User: The target is a TfoX N-terminal domain-containing protein.

Target sequence: MSYDEKLAARVRRALNRKQGLSERKMFGGICFMLNGNMCGGVLDDELIVRVLPDEYEAAMKRPHTRAFDFTGKPMKGFVVVSPDGCRSDAALKDWVAVGARCARALPAKGAKKRSRKKQLRAGVATPTLIRR

Starting minibinder: QLEEIEELLEQMMEEMQEIEVDPDTAEMMEEMREIMKELRKMMKELKKMMRNGGSPKAIRKKLMKLSFLFMILQDMFENFMAANKKKKKKQ

Modelled complex:
């Protein structure tokens, strides 16, 4: 069997509406990317979560979490969450948010120059409708 | 399928070697090389299991781990090349 498709669907729903979402599959694993940066994935029935360096220690203290050590030593950018650690939707959404924060914080590429700067604050001022 | 991964690893190595080495690129290249080294080790072990009649379940499990590690490498490589394509060696 490949990865747990129900778990992957739950991850996909938790990432819904994020810009730049894409997926990559190979040999029974699936990775989710935001703007070209991996935020996590599903392998078998476990969730792999990419974590920021300053969040790694806290992530490793959560129940049902272990080091990602496929190389024979821990890769400190990732943790593995067993099924019990993401069974509830609330727990899953929290883990997905961890990975999304990491992916969005990485220098994806490209230009970060906000030349217009717009000081735009950011979504504060744009409640606009989407479809119209 | 393993052969396709081996070809992709070789291609990644060749493309990485075309990028100028400096403090920013050296650390990332080293990390990717370590992952490539581990992937090759896993592929060698997997080939032995397939040749020696290893259990299909054990073979599939190792394939899944290898695939996920390879996807991590692909993500790192794509980000690396996108960020450093202007540092291509002149020679």
């Amino acid at each position: 069997m490949s990865y747990d498709e129900k778990l992957a669907a739950r991850v996909r729903r938790a990432l819904n509406r994020k810009q730049g979402l894409s997926e990559r599959k190979m040999f029974g694993g699936i990775c989710f990317m935001l703007n070209g940066n991996m935020c996590g994935g599903v392998l078998d029935d476990e969730l792999i979560v990419r974590v920021l360096p300053d969040e790694y220690e806290a992530a490793m203290k959560r129940p049902h979490t272990r080091a990602f050590d496929f190389t024979g030593k821990p890769m400190k950018g990732f943790v593995v969450v067993s099924p019990d650690g993401c069974r509830s939707d609330a727990a899953l959404k929290d883990w997905v948010a961890v990975g999304a924060r990491c992916a969005r914080a990485l220098p994806a590429k490209g230009a970060k120059k906000r030349s217009r700067k717009k000081q735009l604050r950011a979504g504060v001022a744009t409640p606009t409708l989407i479809r119209r | 399928q393993l052969e396709e991964i081996e070809e992709l690893l070789e291609q990644m190595m060749e493309e990485m070697q075309e990028i100028e080495v400096d403090p920013d690129t050296a650390e990332m290249m080293e990390e990717m090389r370590e992952i490539m080294k581990e992937l090759r080790k896993m592929m060698k072990e997997l080939k032995k299991m397939m040749r020696n009649g290893g259990s299909p379940k054990a073979i599939r499990k190792k394939l899944m781990k290898l695939s996920f590690l390879f996807m991590i490498l692909q993500d790192m490589f794509e980000n690396f090349m996108a960020a450093n394509k202007k540092k291509k060696k002149k020679q």

Expert: All structures and effects on binding here are computed predictions, not measurements.

User: Is E38Q, in the binder's helix 2, neutral for binding?

Expert: Yes, it is predicted to be neutral. Glutamine rests against target T71 as glutamate does, so this contact seems not to need a charge. The starting design remains the current lead.

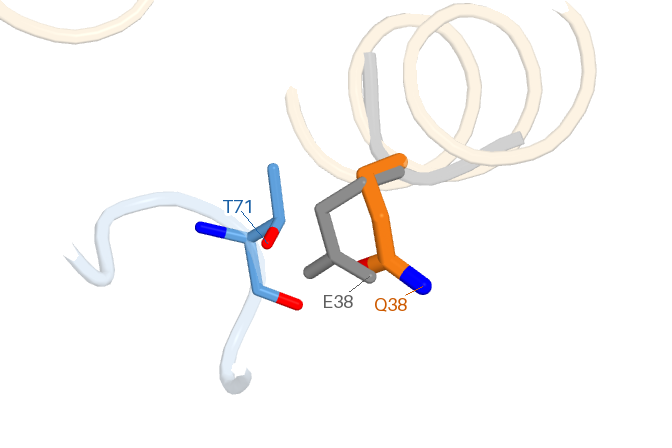
E38Q beside target T71, with the old side chain gray, the new one orange and the target blue. Each close-up shows one of several predicted models, with close polar atoms joined by dashes; the text goes by what most predictions agree on, which may be fewer bonds.

User: Following Q1V, F68P and M71G, how does the binder compare with the current lead?

Expert: Predicted binding is far worse, with no reliable pose. In the lead, Q1 touches target F27, while helix 3 sets F68 against target C31, L43 and I48, and M71 against target M26 and C31. Proline and glycine probably remove that packing and destabilize the helix, though their effects aren't separated.

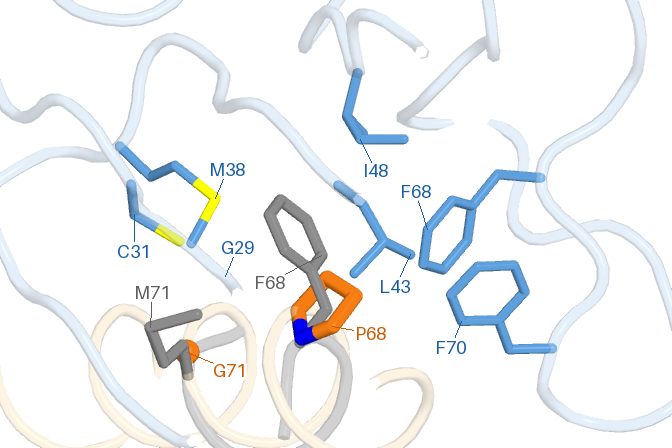
F68P and M71G on the earlier pose, near target C31, L43 and I48.

User: Do I72P and E78I, in helix 3, damage the interface?

Expert: Yes, predicted binding suffers greatly, again without a trustworthy pose. The lead's I72 meets target M38, F68 and F78, and its E78 forms a salt bridge with target R24. Proline, which breaks helical hydrogen bonding, is the likelier culprit.

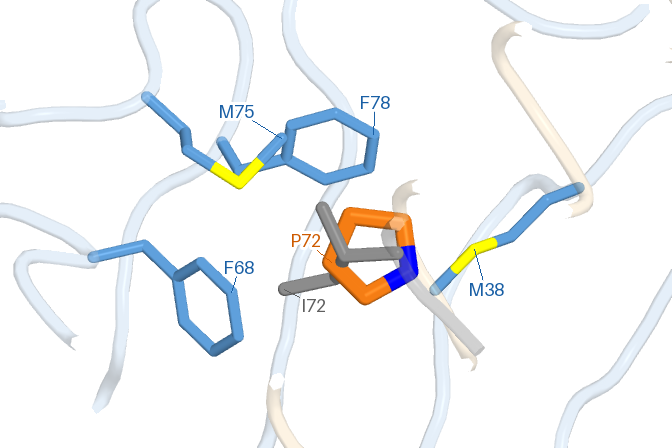
I72P near target M38, F68 and F78.

User: Is E38M a neutral change?

Expert: Yes, in the prediction. Methionine lies against target K73 instead of T71, and the binder shifts, trading some contacts for others. Position 38 appears tolerant.

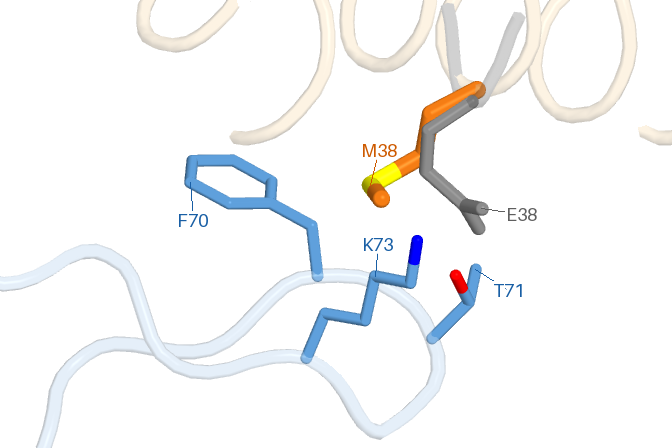
E38M near target F70, T71 and K73.

User: How does a variant with F68L, M71F and E78F compare?

Expert: It is expected to bind comparably. Leucine reaches fewer target residues, touching L43 and F70, while F71 still covers target M26 and C31. Binder F78 swaps the salt bridge for packing on target K109. Keeping 68 and 71 hydrophobic may be what preserves the fit.

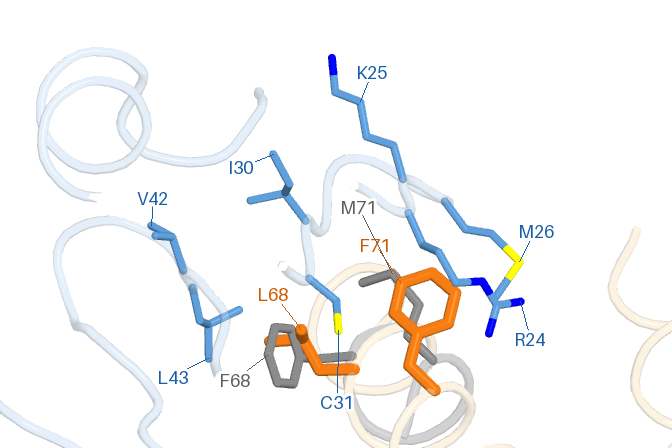
F68L and M71F near target M26, C31 and L43.

User: Do E34Y and M42E, in helix 2, hurt?

Expert: No, predicted binding holds. In a shifted pose, tyrosine reaches L129 and R131 in the target's C-terminal tail, and E42 meets target F70 and T71, where neither original residue made firm contact. Losses elsewhere may offset this, and the lead is unchanged.

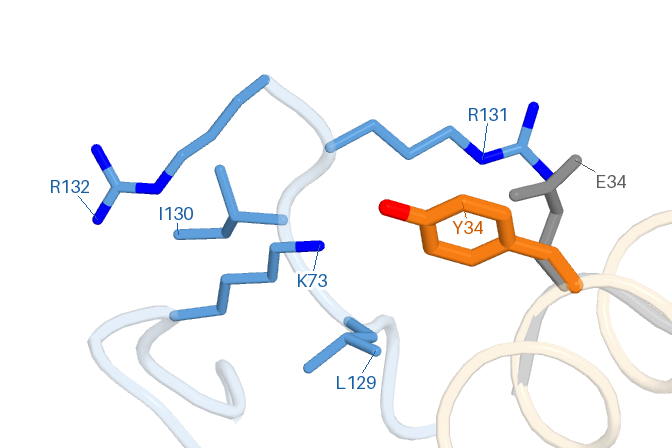
E34Y near target K73, L129 and R131.

User: Are I5V and D75A neutral together?

Expert: No, they are predicted to be detrimental. The shorter valine in helix 1 loses target M26. Alanine in helix 3 gives up aspartate's salt bridge with target R50 and its hydrogen bond to the target's M38 backbone. Either loss could matter.

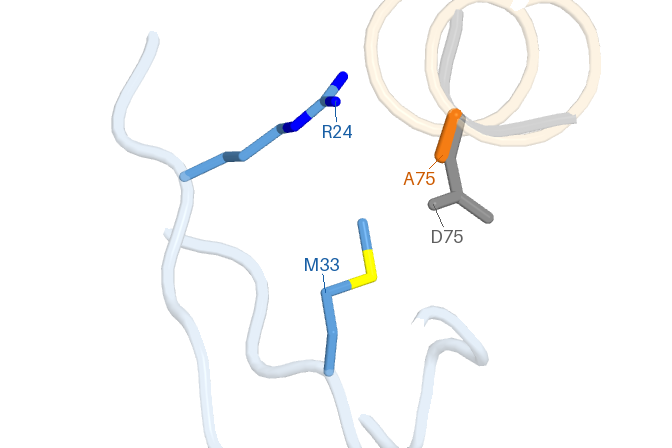
D75A near target R24 and M33.

User: How does S67H, in helix 3, compare?

Expert: It is predicted to bind better and becomes the current lead. Serine touches target M26 and F27, whereas histidine concentrates on F27. The binder shifts, bringing its M64 onto target F27 and its F68 onto target M26. Better packing around this loop plausibly outweighs the polar bonds lost at binder D75 and E78.

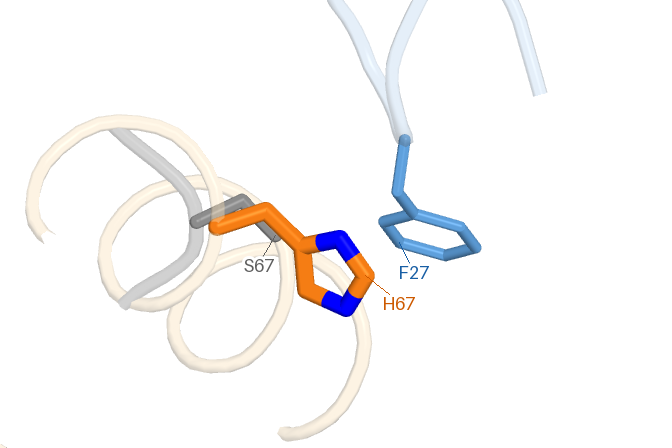
S67H beside target F27.

User: Do K61R and N79T, on the same helix, damage the interface?

Expert: No, they are predicted to help, and both are carried forward. Position 61 has no steady contact either way, and 79 only grazes the target, so direct contacts don't explain the gain. Elsewhere, binder E31 gains a hydrogen bond to the backbone of target L129.

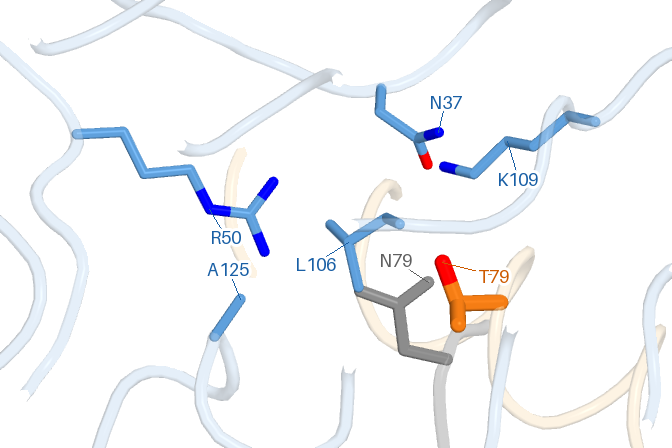
N79T near target N37 and K109.

User: Is A83S, late in helix 3, neutral?

Expert: No, computed binding is worse. Neither residue holds a target contact, yet binder M28, E31 and I35 lose contacts with the target's tail. The effect looks indirect.

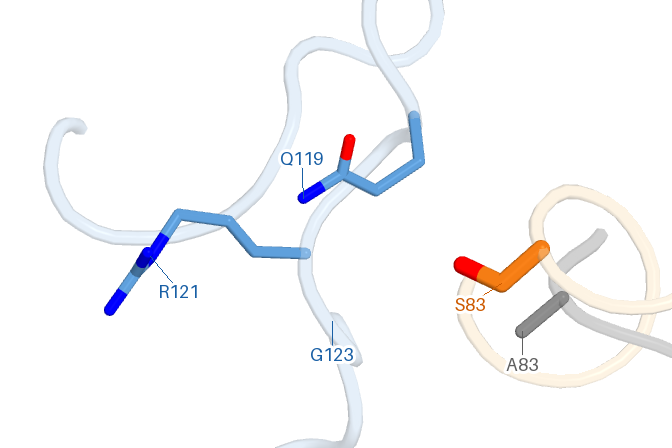
A83S with target Q119, R121 and G123.

User: And how does A83I compare?

Expert: It is also predicted to bind worse. Isoleucine merely brushes target P107, the pose moves, and binder M28 and E31 again lose tail contacts. Both replacements favor helices less than alanine does, which might contribute.

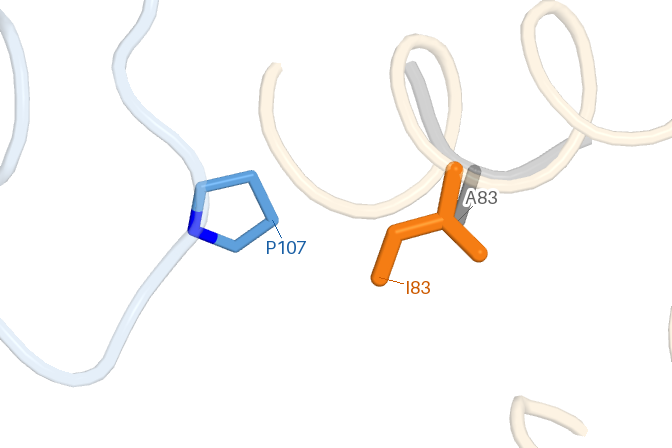
A83I near target P107.

User: Do T25R, E34K and M76L harm the interface?

Expert: Yes, severely in the prediction. Loop residue 25 and helix 2 residue 34 lose their faint contacts, and leucine in helix 3 loses methionine's packing on target P127. Binder M28 and E31 lose tail contacts too. Added positive charge may suit this arginine-bearing tail poorly, but no substitution is isolated.

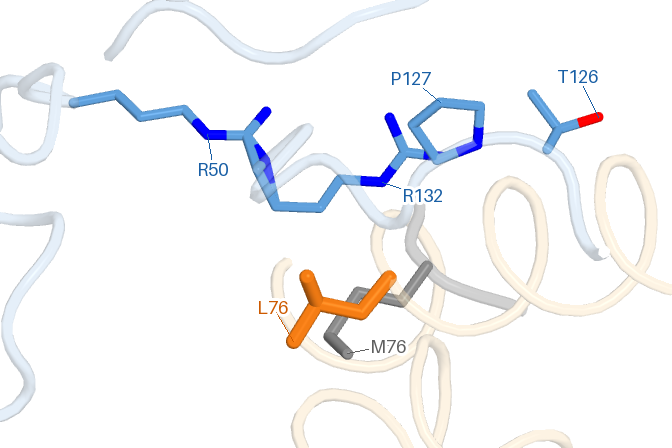
M76L near target R50 and P127.

User: Is E31Q, in helix 2, neutral?

Expert: No, the predicted loss is large. Glutamine still touches target T128 but lacks the hydrogen bond to the target's L129 backbone. A charged carboxylate is a stronger acceptor than an amide, which may explain the difference.

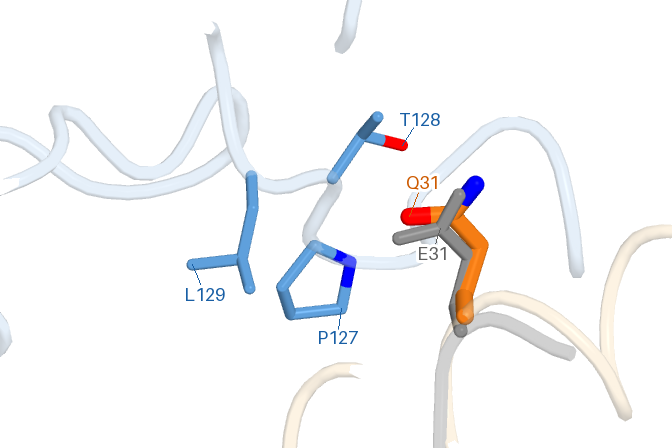
E31Q near target P127, T128 and L129.

User: Following L8G, M12I and R60K, how does the binder compare?

Expert: Predicted binding is better, making this the current lead. Positions 8 and 12 in helix 1 stay clear of the target. In helix 3, K60 keeps target F27 but loses arginine's contacts with target M1. Binder H67 gains target M26 and binder E31 gains target T126, though which substitution helps is unclear.

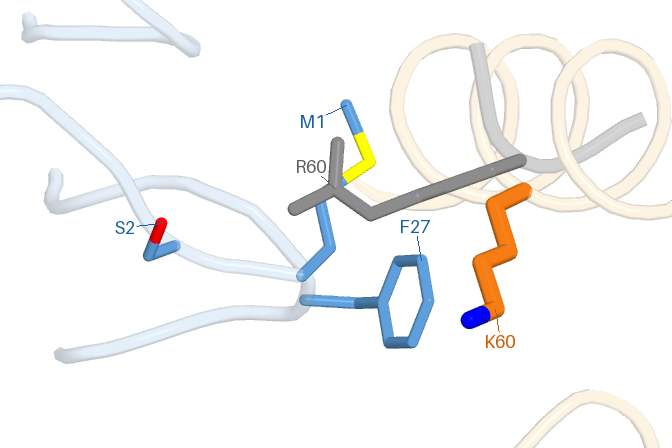
R60K near target M1, S2 and F27.

User: Does M64F, in helix 3, damage the interface?

Expert: Yes, predicted binding suffers badly. Methionine lies against target M1, F27, G28 and L43. Phenylalanine leaves M1 and F27 and reaches target M26, I48 and F70, while helix 2 loses contacts. The rigid ring may disturb the overall fit despite touching more residues.

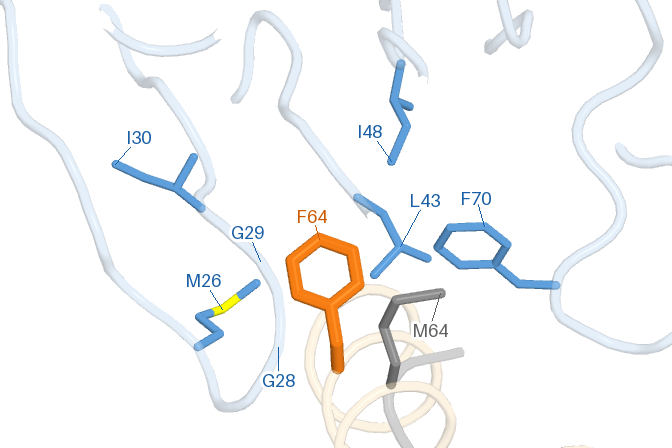
M64F among target M26, L43, I48 and F70.

User: Are L69T and I72Y neutral?

Expert: No, they are predicted to be strongly detrimental. Threonine keeps only target F70, losing leucine's contacts with target F68 and T71. Tyrosine trades target F68 for R50, and the pose moves. Both add polarity to a largely hydrophobic patch, a plausible cost.

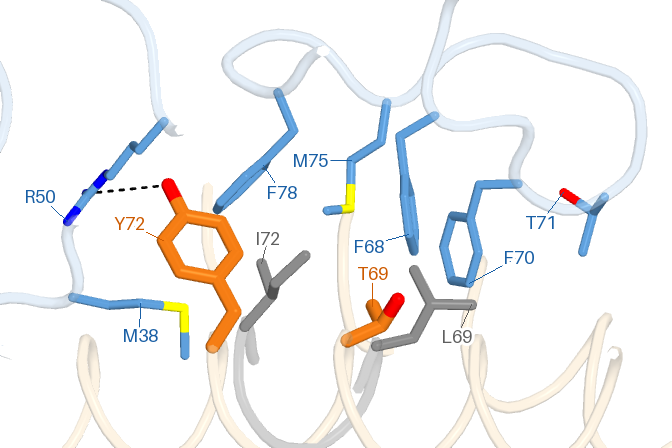
L69T and I72Y near target R50, F68, F70 and F78.

User: How does K57R, in helix 3, compare?

Expert: Modelled binding is comparable, so the lead stays. The charge is conserved, and neither side chain steadily touches the target.

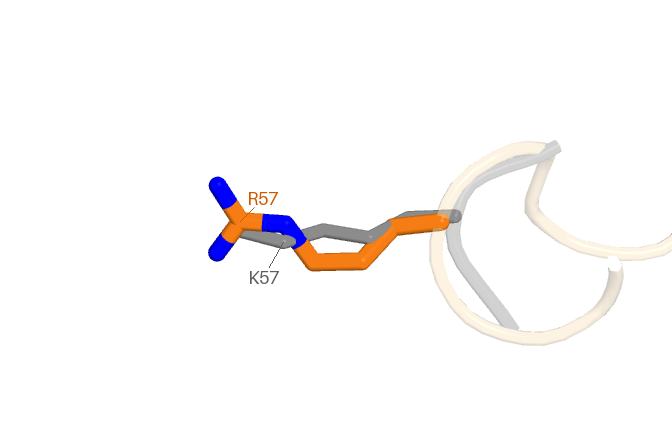
K57R, with no target residue close enough to draw.

User: Do L63K, M64F and A82I, all in helix 3, hurt?

Expert: Yes, predicted binding falls sharply. K63 still touches target F27, and I82 gains target P107. F64 again reaches target I48 and F70, while binder F68 loses target L43 and binder H67 loses its hydrogen bond to the target's F27 backbone. M64F could suffice, given its result alone.

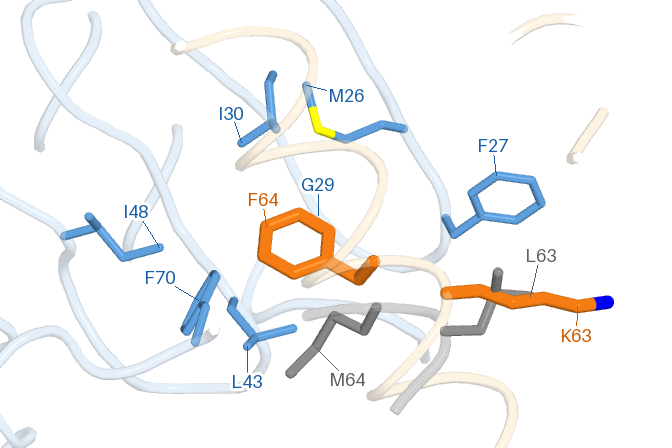
L63K and M64F near target F27, L43 and I48.

User: Are K47R, I72Y and A82I neutral?

Expert: No, predicted binding is worse. Position 47 in helix 2 stays off the target, and I82 gains target K109. Y72 again loses target F68, and the shifted binder loses I35's contacts with target M75 and L129. Tyrosine may be too bulky here, though it never appears alone.

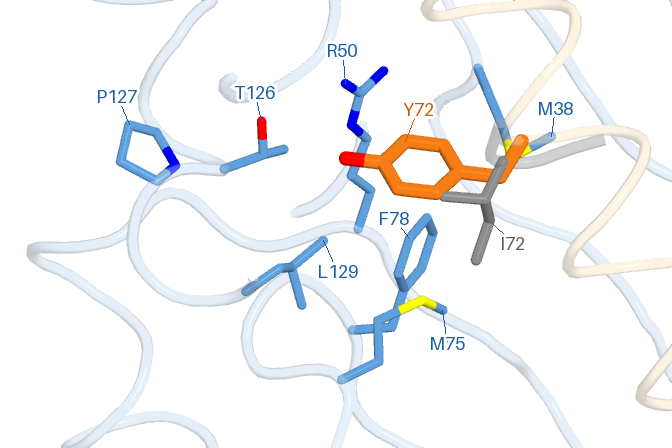
I72Y near target M38, M75 and F78.

User: Which design is best overall, and what does this target want?

Expert: The best carries L8G, M12I, R60K, K61R, S67H and N79T, and is predicted to bind far better than the start.

Final sequence: QLEEIEEGLEQIMEEMQEIEVDPDTAEMMEEMREIMKELRKMMKELKKMMRNGGSPKAIKRKLMKLHFLFMILQDMFETFMAANKKKKKKQ

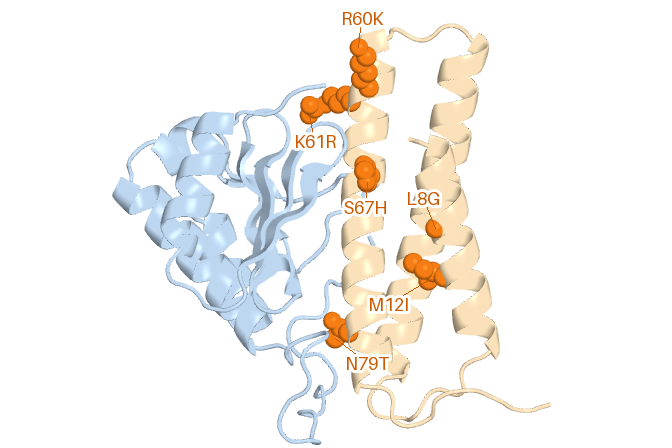
The final complex, with the target pale blue, the binder pale orange and changed side chains as orange spheres.

The predictions favor a hydrophobic face on helix 3. Binder F68, L69, M71 and I72 cover a surface that includes target C31, M38, L43, I48, F68 and F78, with leucine at 68 and phenylalanine at 71 tolerated in one combination. Around target F27, they favor flexible methionine at binder 64 and histidine at 67.

Acidic side chains are favored at binder 75, which pairs with target R50 and K109, and at 31, which holds the target's tail alongside binder M28, I35 and M76. Binder positions 38 and 57 appear permissive, while 83 does best as alanine.

The predictions argue against phenylalanine at 64 and glutamine at 31. From combined substitutions only, they also discourage proline or glycine in helix 3's binding face, threonine at 69 and tyrosine at 72.